The target was a probable phosphoglycerate mutase from Nocardioidaceae, possibly a single domain of it, with this sequence: MPGMPVRHLYLARHAEPGDDGRLTERGVQQAELLGRRLSKVPFGSVQHGPLPRATETAQLVARQLGSQVPVVELEAAGDYVPHVPSPDEVDPEHRAGVMAFLADVSSAEAAQGAELAAEAIRLLTGPEQGDGDSHHLVVTHAFTVGWLVRHACGAPPWRWLGLDNGHAALTVLRYSTDRPPTMVVFNDMSHLPDELRLTGHTW

The starting binder was a nanobody (VHH) with this sequence: QLQLVESGGGLVQAGGSLRLSCTASGSARLMGWFRQGPGKEREFVAVINVATGKAYYVDSVKGRFTISRDNAKNTLYLQMNSLKSEDTAVYYCAAKVSPLEERGYYWGKGTRVTVSS

The site included a largely nonpolar helical patch on the target, from A96 to F101, and the adjoining loop bearing A103, D104 and V105. Nearby lay target Y80, V81 and F143, and a polar cluster containing target R13, H14, R53 and H167. Residues are numbered sequentially along each chain, without an antibody numbering scheme. All structures, and all gains, losses and ties in binding, were computed rather than measured. Each design was compared with the baseline, the best design up to that point.

The first design carried L30V, shortening a binder leucine that rested against target D104. Computed binding went up, and this design became the baseline. The valine touched target A103 as well as D104. Elsewhere, binder Y56 gained contact with target M99, binder L100 with target Y80, and binder E101 with target H14. The more compact side chain may have let the nanobody settle closer to the loop.

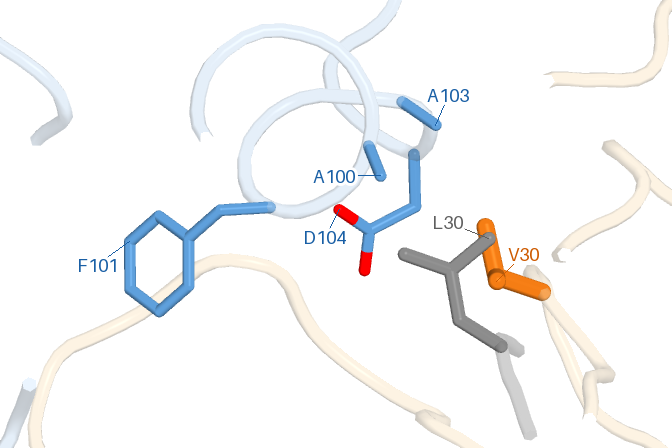
L30V is shown with the old side chain in gray, the new one in orange, and target A100, F101, A103 and D104 in blue. In every panel, a dashed line is a polar contact in that particular model; the text counts only contacts that most of the models share.

V47P replaced a binder framework valine that lay against target A100. Predicted binding was much weaker, and the valine stayed. The variant could not be placed reliably on the target. Proline lacks a backbone amide hydrogen and fits poorly in most beta strands, so it may have distorted the surface that met the target helix.

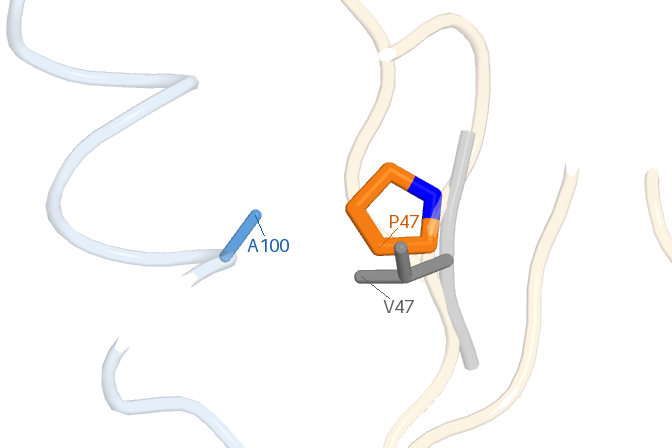
The V47P variant is overlaid on the earlier design's pose, beside target A100.

In the next design, S98R put a long, charged side chain in place of a binder serine that only grazed target D104. The predicted effect was strongly negative, so the serine was retained. No dependable binding geometry emerged. Although arginine can pair with aspartate, a nearby opposite charge is useful only if the side chain fits, and there may have been too little room here.

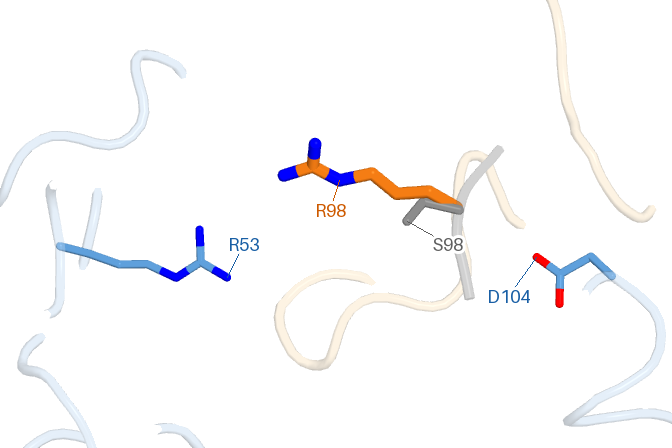
S98R is shown with target R53 and D104.

Binder K96 formed a hydrogen bond to the backbone of target F101 and a salt bridge with target D104. With the substitution K96R, predicted binding was stronger, and the arginine joined V30 in the baseline. It preserved the lysine's interactions, while binder R29 gained a salt bridge to target D104 and binder R103 came to lie against target F101 and hydrogen bond to its backbone. Contacts of binder P99 with target V105 and of binder E102 with target R53 were lost. Arginine's broad guanidinium group probably spanned the same partners with a geometry that better suited its neighbours.

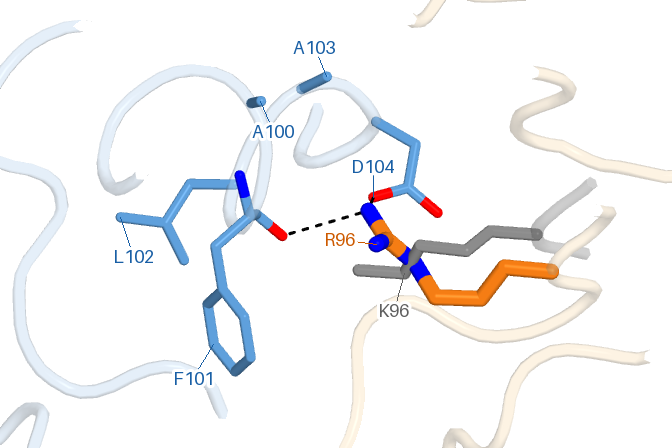
K96R is shown with the target stretch from A100 to D104.

Y56T exchanged a binder tyrosine, which lay across target M99, A100 and A103, for a small polar residue. Computed binding fell sharply, and the baseline stood. The modelling gave no trustworthy placement for this design. Threonine has a hydroxyl group too, but it probably could not reach or cover the nonpolar surface beneath the aromatic ring.

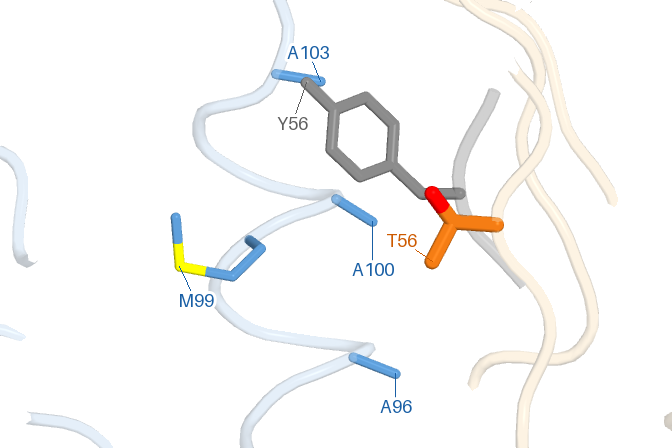
Y56T is shown with target A96, M99, A100 and A103.

Binder E102 made a salt bridge with target R13, hydrogen bonded to target H167 and touched target H14 and P17. E102M removed its charge while keeping a flexible side chain. The predicted effect was large and negative, and the glutamate was kept. Methionine merely brushed target R53, although binder R96 gained some packing against target F101. The likely cost was the loss of a carboxylate that complemented this cluster of arginines and histidines.

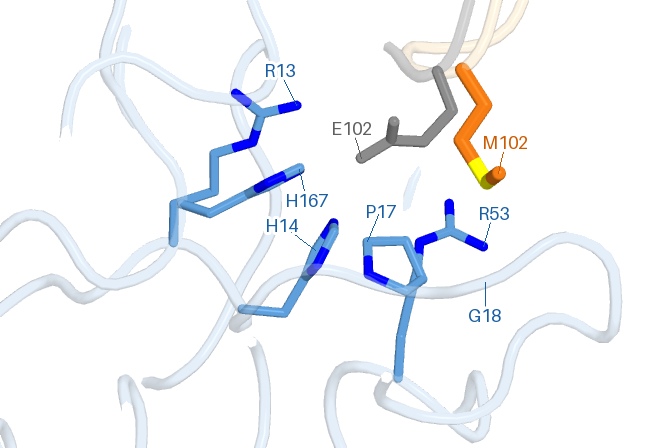
E102M is shown with target R13, H14, P17, G18, R53 and H167.

R96I placed a branched hydrocarbon where the binder's arginine linked the backbone of target F101 with the side chain of target D104. Computed binding was about unchanged, and the baseline kept its arginine. Isoleucine made no persistent contact with the target, and the nanobody adopted a different pose. The tie therefore compared different arrangements and did not show that the arginine's interactions were dispensable in the original one.

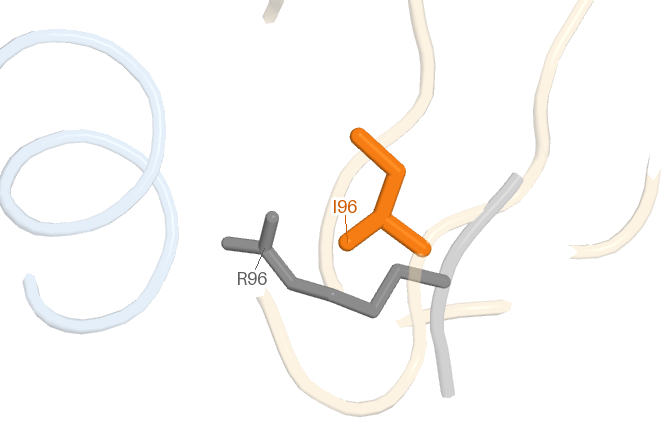
R96I is shown with the old binder overlaid on the new pose and no target residue near enough to draw.

V30I added a methylene group to the binder valine, which in this baseline touched target D104. Predicted binding was weaker, so valine remained. Isoleucine reached target A103 and D104, and binder P99 regained target V105. However, binder F44 lost contact with target G97, and binder R103 lost its hydrogen bond to target F101. The added bulk may have shifted the nanobody, buying local contact at a cost elsewhere, consistent with the earlier preference for valine over leucine.

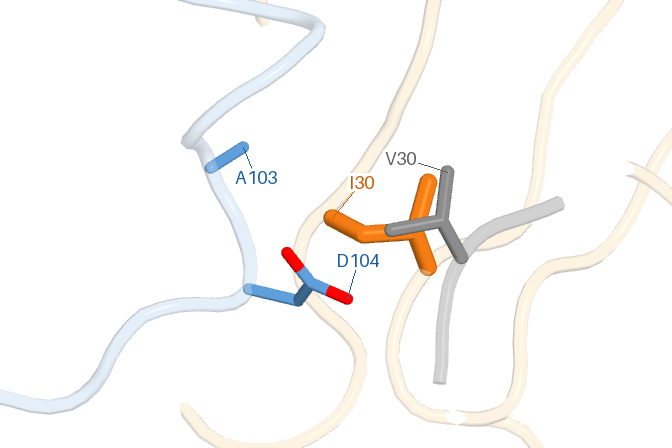
V30I is shown with target A103 and D104.

Binder P99 made only glancing contact with target V81, D104, V105, E109 and F143. With P99V, computed binding went up greatly, and the substitution was carried forward alongside V30 and R96. The valine nestled against target F101, D104 and F143, and its backbone hydrogen bonded to D104. Binder L100 gained contact with target V81 and F143, and binder E102 formed a salt bridge with target R53, while binder E101 lost its interactions with target R13 and H14. Replacing proline frees a backbone amide to donate a hydrogen bond and relaxes the loop's geometry. Together with the valine's packing, this probably seated the loop more snugly.

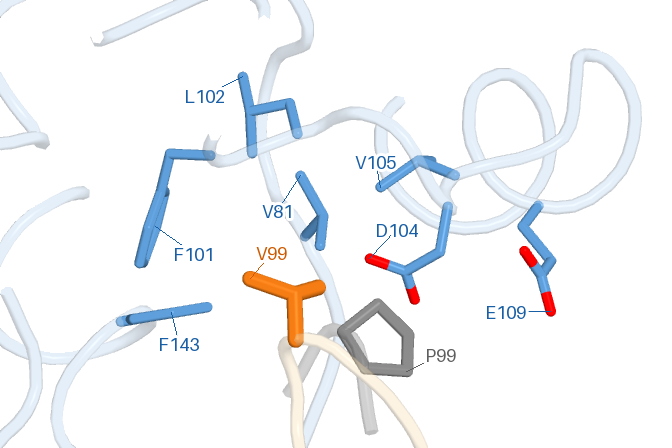
P99V is shown with target V81, F101, D104, V105, E109 and F143.

Y56D introduced a short acidic side chain in place of the binder ring covering target M99, A100 and A103. Predicted binding was far weaker than for the new baseline, and the substitution was dropped. No reliable complex was obtained. Aspartate would give up the ring's packing and be costly to bury against a nonpolar patch.

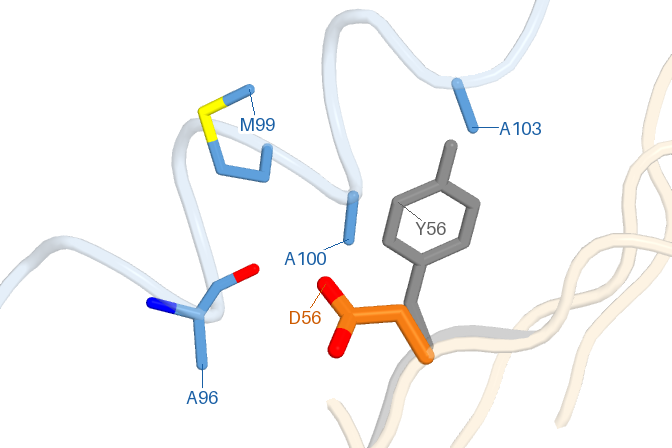
The Y56D variant is overlaid on the earlier design's pose, with target A96, M99, A100 and A103.

The design carrying R96H again altered the binder arginine that bonded to target D104 and the backbone of target F101. The predicted effect was negative, and arginine was retained. Histidine touched target D104 but made neither the salt bridge nor the hydrogen bond. Being shorter and mostly uncharged, it was probably a poor replacement in this pose, whereas the isoleucine design had tied in a different one.

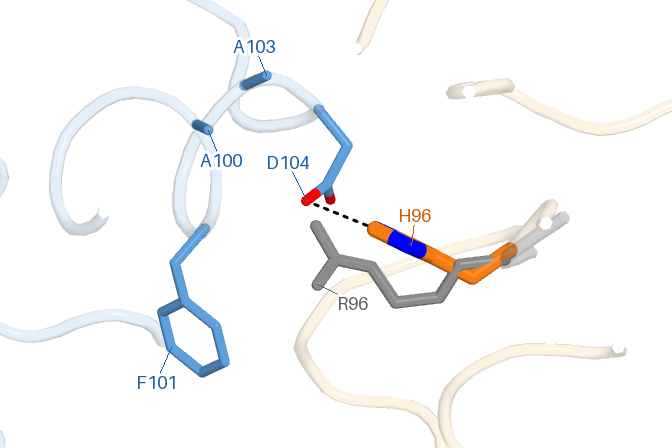
R96H is shown with target A100, F101, A103 and D104.

S98A removed the hydroxyl group from the binder serine at the edge of target D104. Computed binding dropped steeply, leaving the baseline as it was. Alanine grazed D104 much as serine had, but binder L100 lost its packing against target Y80, V81 and F143, and binder E101 returned to target R13 and H14. Since both a larger and a smaller replacement fared badly, the serine may have helped to shape the binder loop. A residue can matter while making little contact itself.

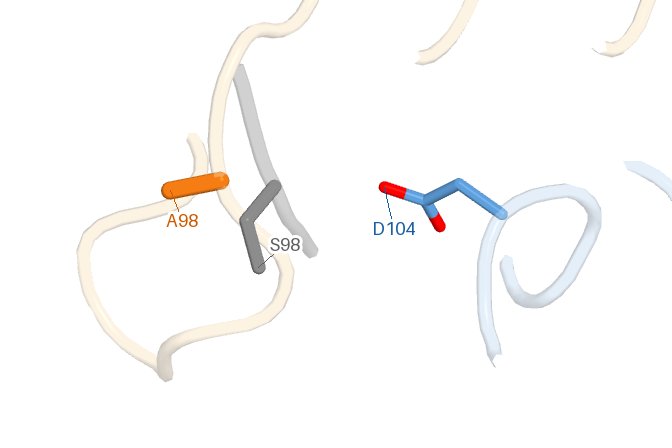
S98A is shown with target D104.

Y56R set a long basic side chain where the binder tyrosine met target M99, A100 and A103. The predicted effect was strongly negative, and tyrosine stayed. The variant had no well-defined position on the target. With small polar, acidic and basic replacements all disfavoured, the simplest inference was that the missing ring mattered more than the charge introduced.

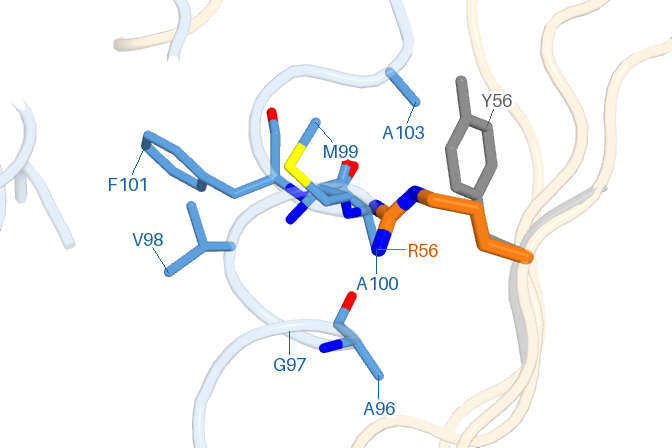
The Y56R variant is overlaid on the earlier design's pose, with target A96 through F101 and A103.

E102K reversed the charge of the binder glutamate, which now paired with target R13 and R53, hydrogen bonded to target H14 and H167, and touched target P17. Predicted binding was much weaker, and the substitution was rejected. Lysine found no lasting partner, and binder R29 lost its salt bridge to target D104. Repulsion by the target arginines was plausible, although the methionine design suggested that losing the carboxylate was damaging in itself.

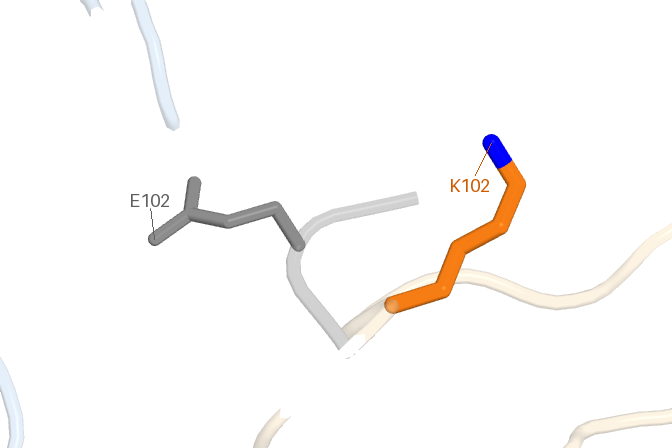
E102K is shown with the old binder overlaid on the new pose and no target residue within drawing range.

V30A trimmed the binder valine that touched target A103 and D104. Computed binding stayed about level, and the baseline kept valine. Alanine still met target D104, while binder R29 lost its salt bridge to that residue and binder V99 lost its packing against it. The contacts did not explain why these losses cost so little.

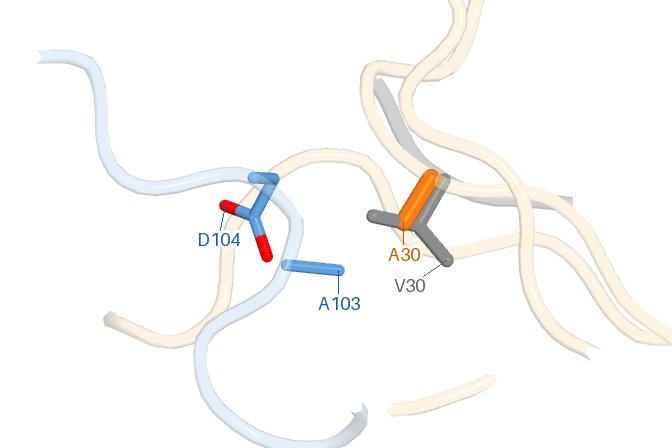
V30A is shown with target A103 and D104.

The best design overall combined L30V, K96R and P99V. Its predicted binding was far stronger than that of the start, and its interface was modelled with confidence. Its sequence was: QLQLVESGGGLVQAGGSLRLSCTASGSARVMGWFRQGPGKEREFVAVINVATGKAYYVDSVKGRFTISRDNAKNTLYLQMNSLKSEDTAVYYCAARVSVLEERGYYWGKGTRVTVSS

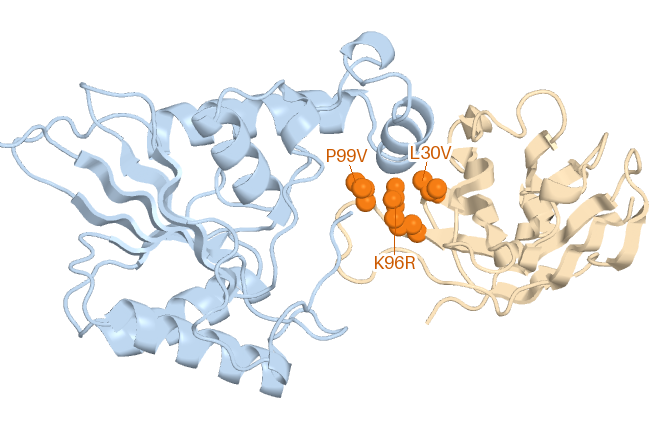
The whole final complex is shown with the target in pale blue, the binder in pale orange, and the side chains that differ from the start as orange spheres.

Taken together, the predictions favoured a binder that surrounded target D104, with salt bridges from R29 and R96, a backbone hydrogen bond from V99, and a compact valine or alanine at position 30. They favoured nonpolar cover for the target helix from binder F44, V47 and the aromatic Y56, and hydrophobic side chains at binder positions 99 and 100 against target F101, Y80, V81 and F143. Binder R29, F44 and L100 were never varied, so their roles rested on modelled contacts alone. The target's R13, H14, R53 and H167 cluster called for a carboxylate at binder position 102, and serine was preferred at binder position 98. The binder features to avoid, by these predictions, were proline at 47 or 99, a side chain larger than valine at 30, histidine at 96, arginine or alanine at 98, a small polar or charged residue at 56, and a neutral or positive one at 102.